Designing a nanobody against a MoaD/ThiS family protein

A single phenylalanine is the only aromatic residue in this site on a MoaD/ThiS family protein from Thermanaeromonas. Around it lie helices bearing both hydrophobic and charged side chains, and a loop rich in charges. Every structure and binding effect described here comes from a prediction model, so each is presumably a reasonable guess, but none is a measurement.

Target sequence: MEITLKYYNLVSEVTGKTTERFPLPEGKEGLTLAELLELLIQRYGKEMGKLLFREPRKVNPSLLILANGQLLTRGEGNIEEMGQQFIGPGAEIALLSAIAGG

Starting nanobody: QVQLVESGGGSVQAGGSLRLSCAASGNDVYILAMGWFRQGPGKEREGVASIETLYDETYYTDSVKGRFTISQDNAKNTIYLQMNSLKPEDTAMYFCAGTTRFVDGGLDPSDYEYWGRGTQVTVSS

Numbering is sequential along each chain and follows no antibody scheme. At the start, the binder's CDR1 lies against the target's helical I41 and K46, CDR2 follows target residues K46 to P56, and CDR3 reaches from target A34 and E38 across to F53, R57 and I79. All substitutions are in the binder, and each variant is compared with the parent, the best design so far.

1. Do Y30→G in CDR1 and R101→Y and F102→W in CDR3 compromise recognition of the target? Prediction: Yes, severely. In the parent, Y30 lies against target I41, G45 and K46, R101 against E38, and F102 among A34, L37, E38, I41, F53 and I79. The variant cannot be placed reliably. Removing one ring and enlarging another may spoil the fit, but the three effects cannot be separated.

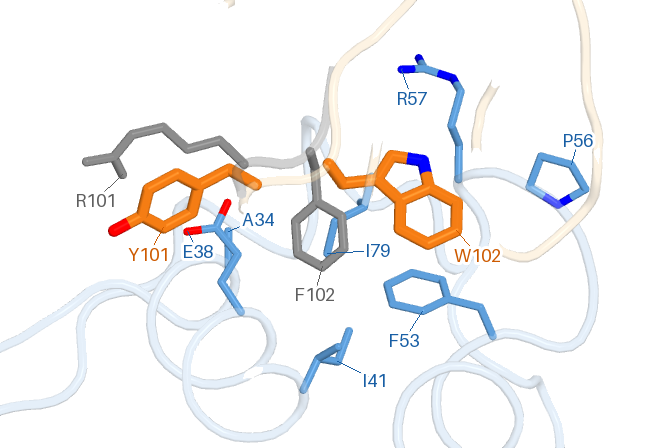
F102→W and R101→Y near target E38, I41 and F53, with the variant laid onto the parent's pose, old side chains gray, new ones orange and target residues blue. In every panel, a dashed line is a polar contact in that particular model; the text follows the consensus of the predictions, so the two can differ.

2. Do L54→V in CDR2 and R101→N and V103→I in CDR3 help or harm? Prediction: They harm binding greatly, and no dependable pose emerges. The parent's L54 rests on target K46 and G49, R101 meets E38, and V103 only grazes R57. The shorter side chains at 54 and 101 might fall short of their partners.

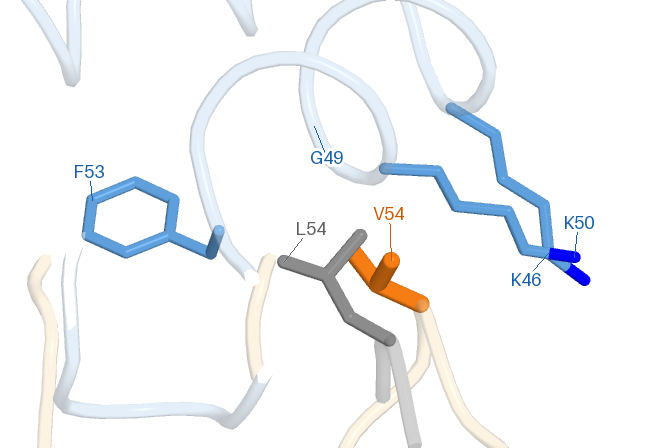
L54→V near target K46, G49 and K50.

3. Keep or cut D104→Y in CDR3? Prediction: Keep; binding improves. The aspartate forms a salt bridge with target R57 but also sits near the like charge of E80. Tyrosine gives up that bridge and settles against target I79 and E80. Relief from repulsion and added hydrophobic contact probably outweigh the lost pair. This variant becomes the parent.

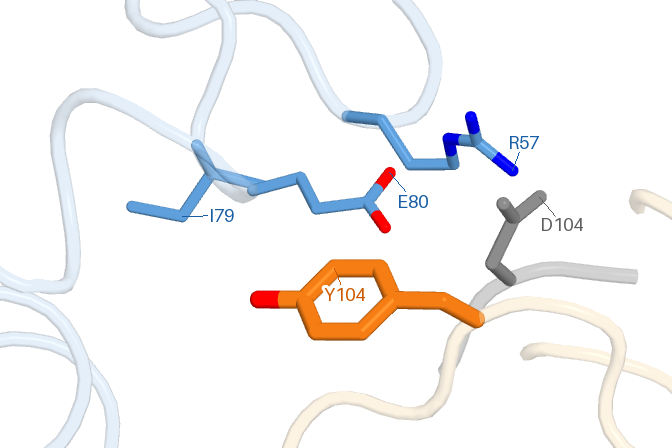
D104→Y near target R57, I79 and E80.

4. Is recognition compromised by V29→M and Y30→S in CDR1, with Y104→H? Prediction: Yes, it weakens. Position 29 only brushes target Q42 either way. S30 hydrogen-bonds to the backbone of target I41 but loses G45 and K46, while H104 leaves I79 and E80 for a hydrogen bond with R57. Binder E52 gains a salt bridge to target R57, and binder T100 a hydrogen bond to Q42. These polar gains apparently cannot replace two tyrosines.

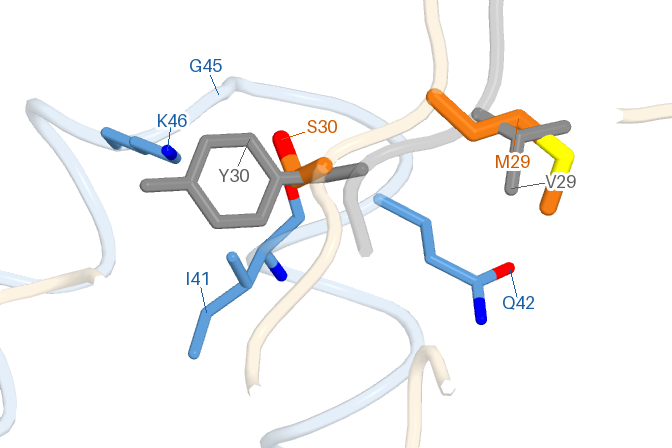
Y30→S and V29→M near target I41, Q42, G45 and K46.

5. Plainly, does Y104→R help or harm? Prediction: It harms binding. Arginine might seem a natural partner for target E80, but it only rests against that residue, with no salt bridge, and contact with I79 disappears. Binder E52 again pairs with target R57. The loss suggests that covering I79 matters more than offering a positive charge.

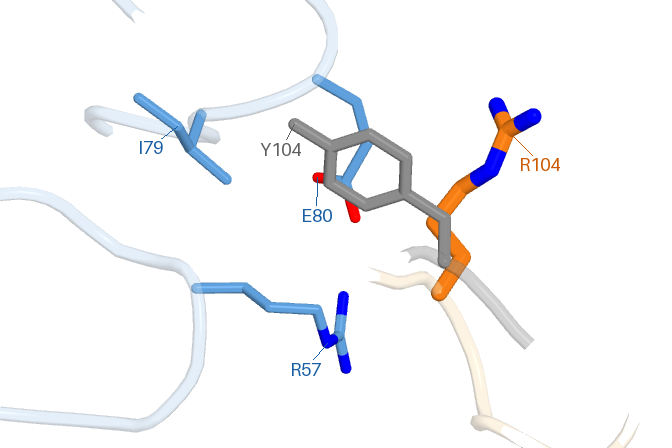
Y104→R near target R57, I79 and E80.

6. What is the call on E57→R in CDR2? Prediction: Cut; binding worsens. Both side chains lie against target P56, but the binder's new arginine brings positive charge close to the target's own R57. That repulsion is a likely cost, even though binder E52 gains its salt bridge.

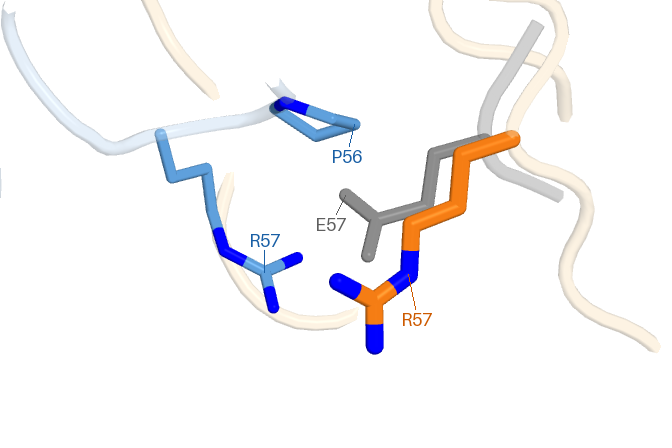
E57→R near target P56 and R57.

7. Does recognition suffer with L32→K in CDR1, Y59→P in CDR2 and Y104→L? Prediction: Yes, badly, leaving no trustworthy pose. In the parent, L32 touches target I41, Y59 hydrogen-bonds to target R57, and Y104 covers I79 and E80. A charge beside hydrophobic I41, a proline constraining the backbone, or the missing ring could each contribute.

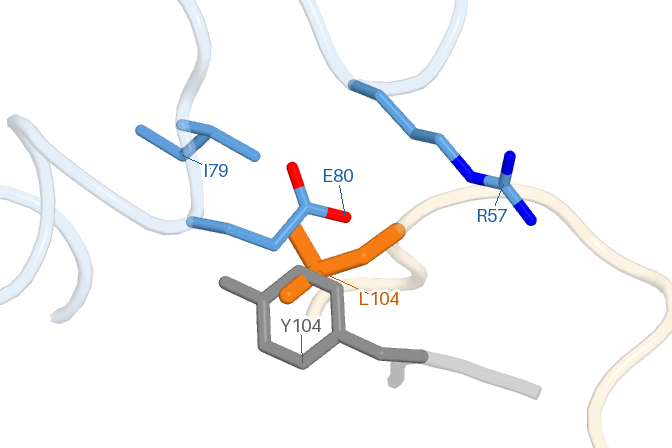
Y104→L near target R57, I79 and E80.

8. Does L54→P help or harm? Prediction: It harms binding greatly. The parent's leucine sits on target G49 and makes a backbone hydrogen bond to K50; with proline, the binder has no reliable placement. Proline restricts the backbone and lacks an amide hydrogen, so it may disrupt how CDR2 meets this helix.

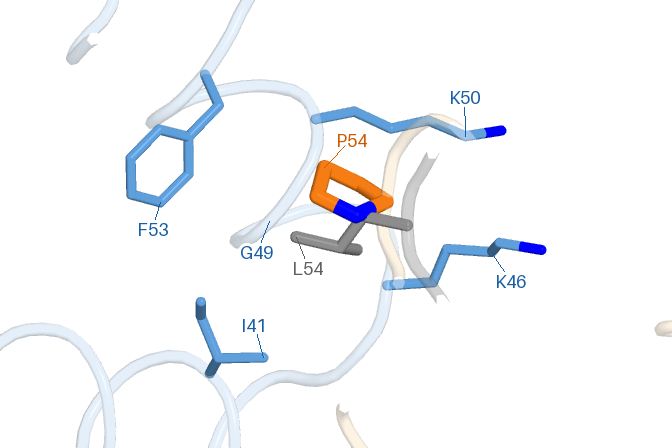
L54→P near target K46, G49 and K50.

9. Should Y104→N be kept or cut? Prediction: Cut; binding weakens. Asparagine hydrogen-bonds to target R57 and still touches E80, and the bridge from binder E52 to target R57 appears. Like histidine and arginine, however, it misses I79, which again suggests that this hydrophobic contact is tyrosine's advantage.

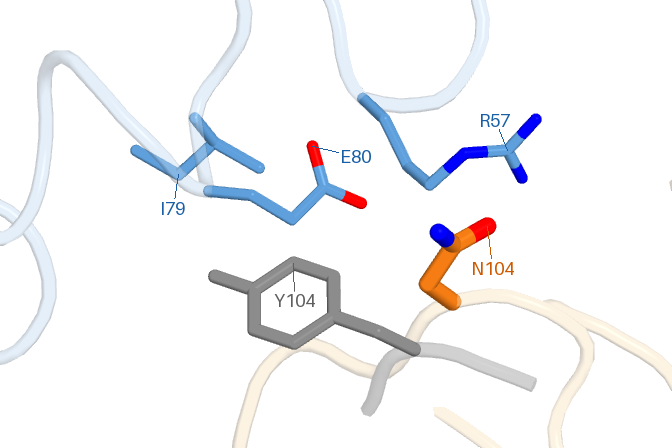
Y104→N near target R57, I79 and E80.

10. Do R101→H, F102→K and Y104→K, all in CDR3, compromise recognition? Prediction: Yes, it declines. The binder adopts a different pose, with neither H101 nor K104 holding a lasting contact. K102 forms a salt bridge with target E38 but abandons A34, L37, I41, F53 and I79. A charge pair seems a poor exchange for that hydrophobic pocket, though the three substitutions act together.

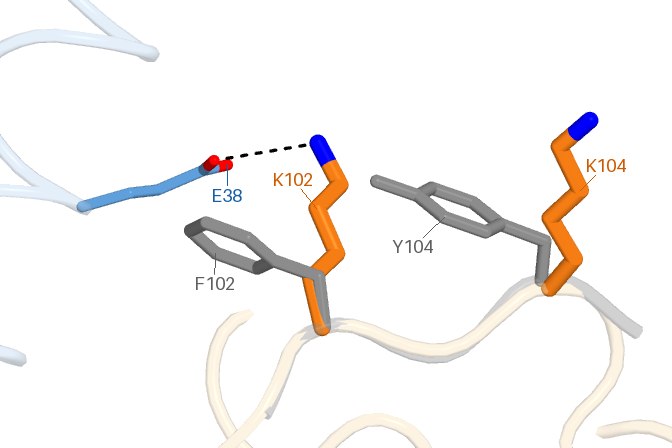
F102→K and Y104→K with target E38, the parent laid onto the variant's pose.

11. Do E57→R and Y59→E in CDR2, with G105→H in CDR3, help or harm? Prediction: They help binding. Binder R57 still lies on target P56, near the like charge of target R57. E59 loses the tyrosine's hydrogen bond and only grazes target R57, as does H105, where glycine had no stable contact. That same arginine gains a salt bridge from binder E52 and a hydrogen bond from the backbone of Y104. Since E57→R alone is unfavorable, its companions evidently matter, perhaps because E59 offsets the added charge. All three pass into the new parent.

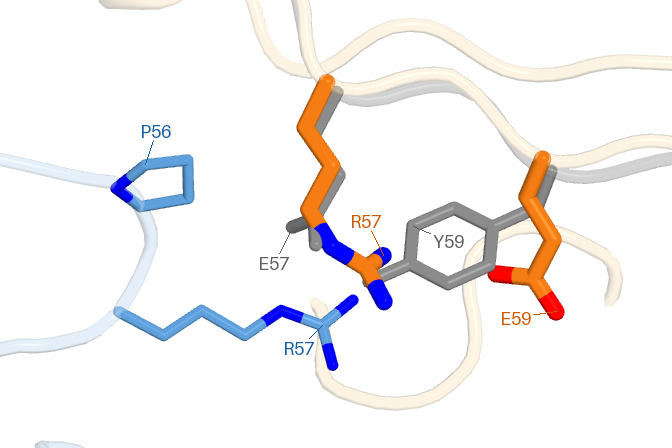
E57→R and Y59→E near target P56 and R57.

12. Keep or cut T100→K and V103→A in CDR3? Prediction: Keep; binding improves. T100 rests on target Q42, whereas lysine only skims Q42 and E38. V103 makes slight contact with target R57, whereas A103 hydrogen-bonds to it through the backbone. The smaller side chain may let the loop approach more closely, though neither substitution is tested alone. Both are carried forward.

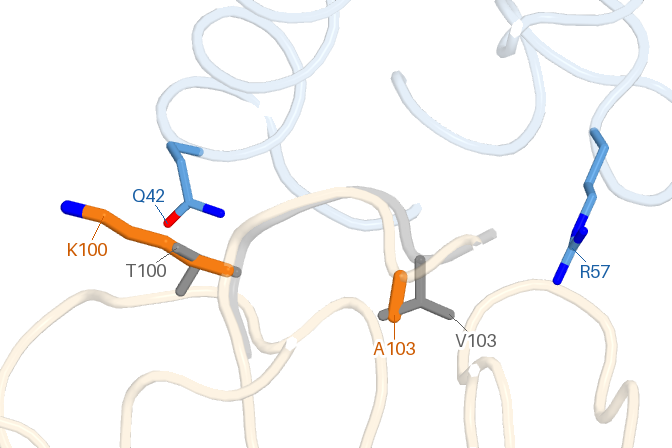
T100→K and V103→A near target Q42 and R57.

13. Do Y30→I, F102→W and H105→K compromise recognition? Prediction: Yes, severely. I30 keeps the backbone hydrogen bond to target Q42 but loses I41. W102 leaves A34, L37, I41 and I79 for the target's loop, where it hydrogen-bonds with E55 and R57, and K105 makes only glancing contacts. CDR2 gains some hydrogen bonds, but binder E52 loses its salt bridge, L54 its bond to K50, and Y55 its packing against target F53. Tryptophan may be too large for the pocket, although it is not the only change.

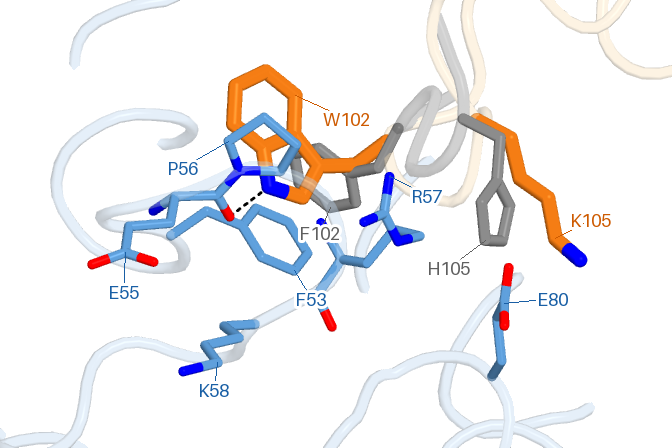
F102→W and H105→K near target F53, E55, P56, R57 and E80, the parent laid onto the variant's pose.

14. Put plainly, does F102→H help or harm? Prediction: It harms binding greatly, and no convincing pose remains. Phenylalanine fills the pocket lined by target A34, L37, I41, F53 and I79. Histidine is also a flat ring, but smaller and polar, so this lone substitution suggests that the pocket needs hydrophobic bulk.

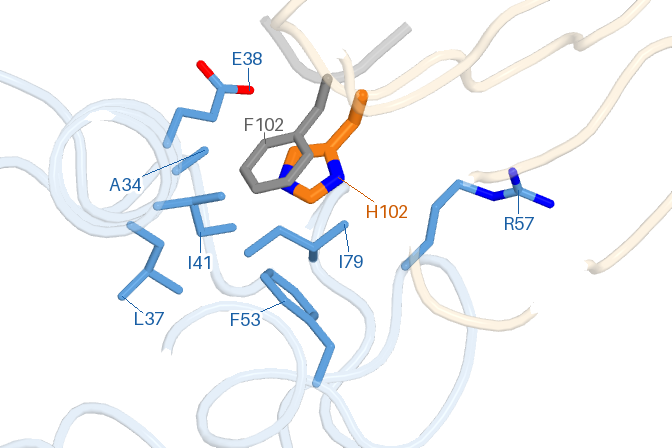
F102→H near target A34, L37, I41, F53 and I79.

15. What is the call on Y30→P, L54→I and F102→L? Prediction: Cut; binding worsens sharply. The parent's contacts with target I41, G49 and F53 run through these positions, and the variant finds no secure placement. All three replacements are nonpolar, so shape or backbone geometry may be at fault, but no single culprit can be named.

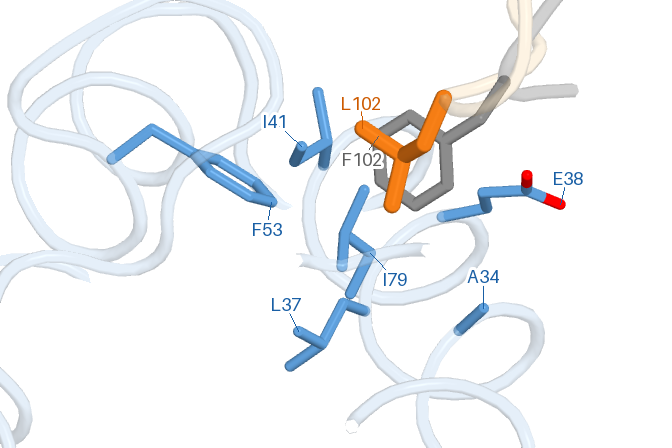
F102→L near target L37, I41, F53 and I79.

16. Is recognition compromised by Y30→Q, L32→F and Y104→Q? Prediction: Yes, heavily, with no reliable pose. The parent's Y30 and L32 share target I41, while Y104 covers I79 and E80. Glutamines lack the tyrosines' broad faces, and phenylalanine may crowd I41.

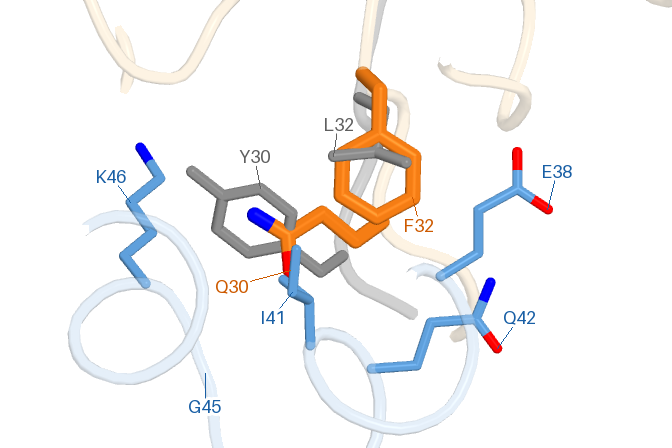
Y30→Q and L32→F near target I41, Q42, G45 and K46.

17. Do E52→D and R57→E in CDR2, with Y104→D, help or harm? Prediction: They harm binding greatly, and the pose becomes uncertain. Shortening binder E52 may break its bridge to target R57. Binder position 57, on target P56, turns acidic close to E59 in the sequence, and aspartate at 104 could revive the repulsion with target E80.

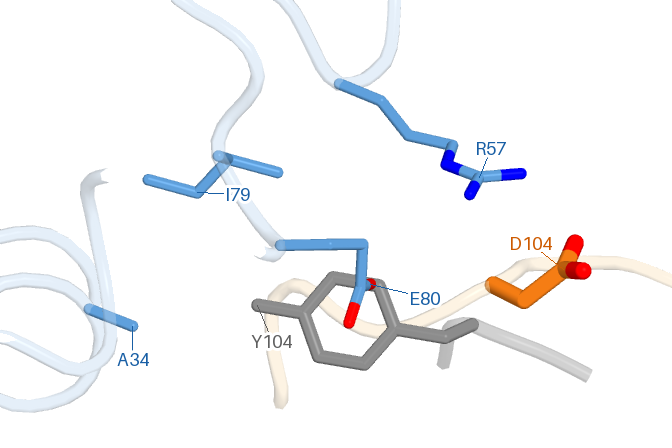
Y104→D near target R57, I79 and E80.

18. Keep or cut Y30→L and A103→G? Prediction: Cut; binding falls steeply, and the binder cannot be placed with confidence. Leucine may cover target I41, G45 and K46 less well than tyrosine. Glycine could loosen the backbone that hydrogen-bonds to target R57. Either or both may be responsible.

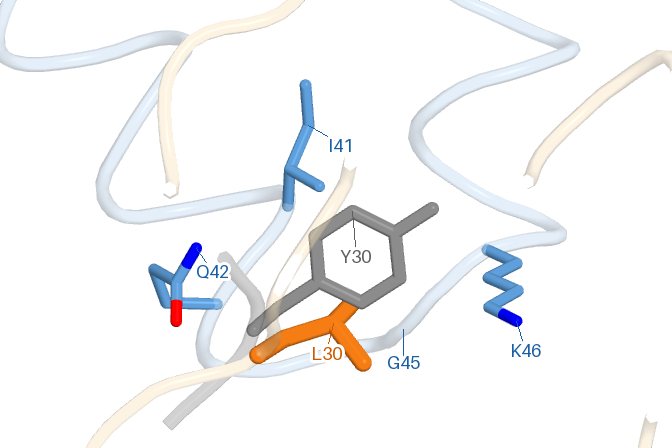
Y30→L near target I41, Q42, G45 and K46.

19. Do L54→P and Y104→T compromise recognition? Prediction: Yes, severely, with no dependable pose. The parent's L54 meets target G49 and K50, and its Y104 meets R57, I79 and E80. Proline at 54 is damaging by itself in variant 8 and may suffice here, so little is learned about threonine.

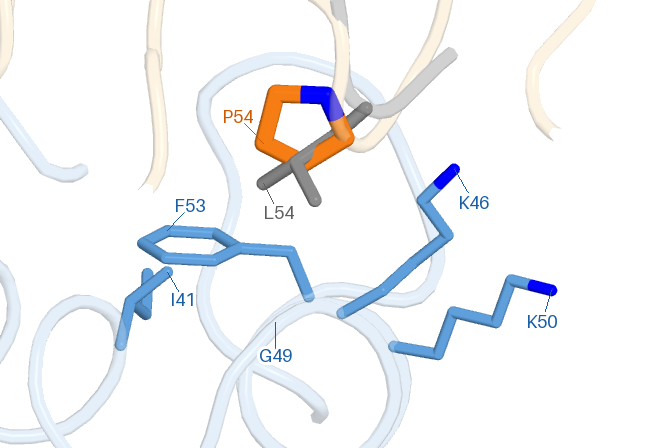
L54→P near target K46, G49 and K50.

The best design is variant 12, carrying E57→R, Y59→E, T100→K, V103→A, D104→Y and G105→H. Its predicted binding is far better than that of the starting nanobody, and its modelled interface is moderately confident.

Final sequence: QVQLVESGGGSVQAGGSLRLSCAASGNDVYILAMGWFRQGPGKEREGVASIETLYDRTEYTDSVKGRFTISQDNAKNTIYLQMNSLKPEDTAMYFCAGTKRFAYHGLDPSDYEYWGRGTQVTVSS

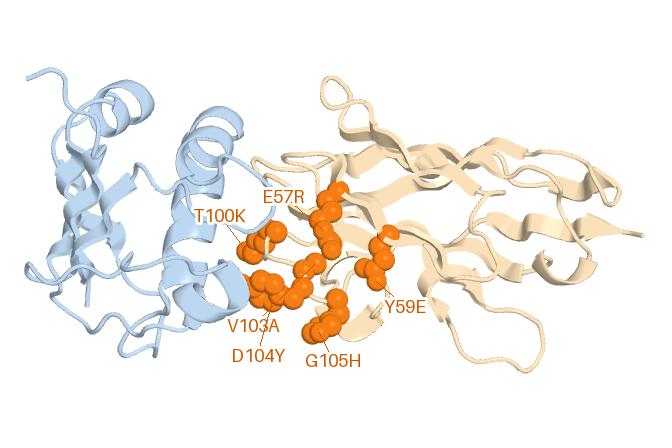
The final complex, with the target pale blue, the binder pale orange and side chains that differ from the start shown as orange spheres.

The predictions favor a binder built around aromatic contacts. Phenylalanine at binder position 102 fills the pocket of target A34, L37, I41, F53 and I79, and tyrosine at 104 covers I79 and E80. Y30 and L32 cover target I41; every variant that replaces Y30 fares worse, though always with other substitutions present. In CDR2, L54 meets target G49 and K50, and Y55, never varied, spans target K50 and F53 to P56.

Around this core, the favored design pairs binder R101 with target E38 and holds target R57 with a salt bridge from E52 and backbone hydrogen bonds from A103 and Y104. The predictions argue against proline at 54, polar residues and possibly extra bulk at 102, small polar or charged residues at 104, and arginine at binder position 57 without accompanying changes. Above all, they disfavor trading hydrophobic contact for an extra hydrogen bond or salt bridge.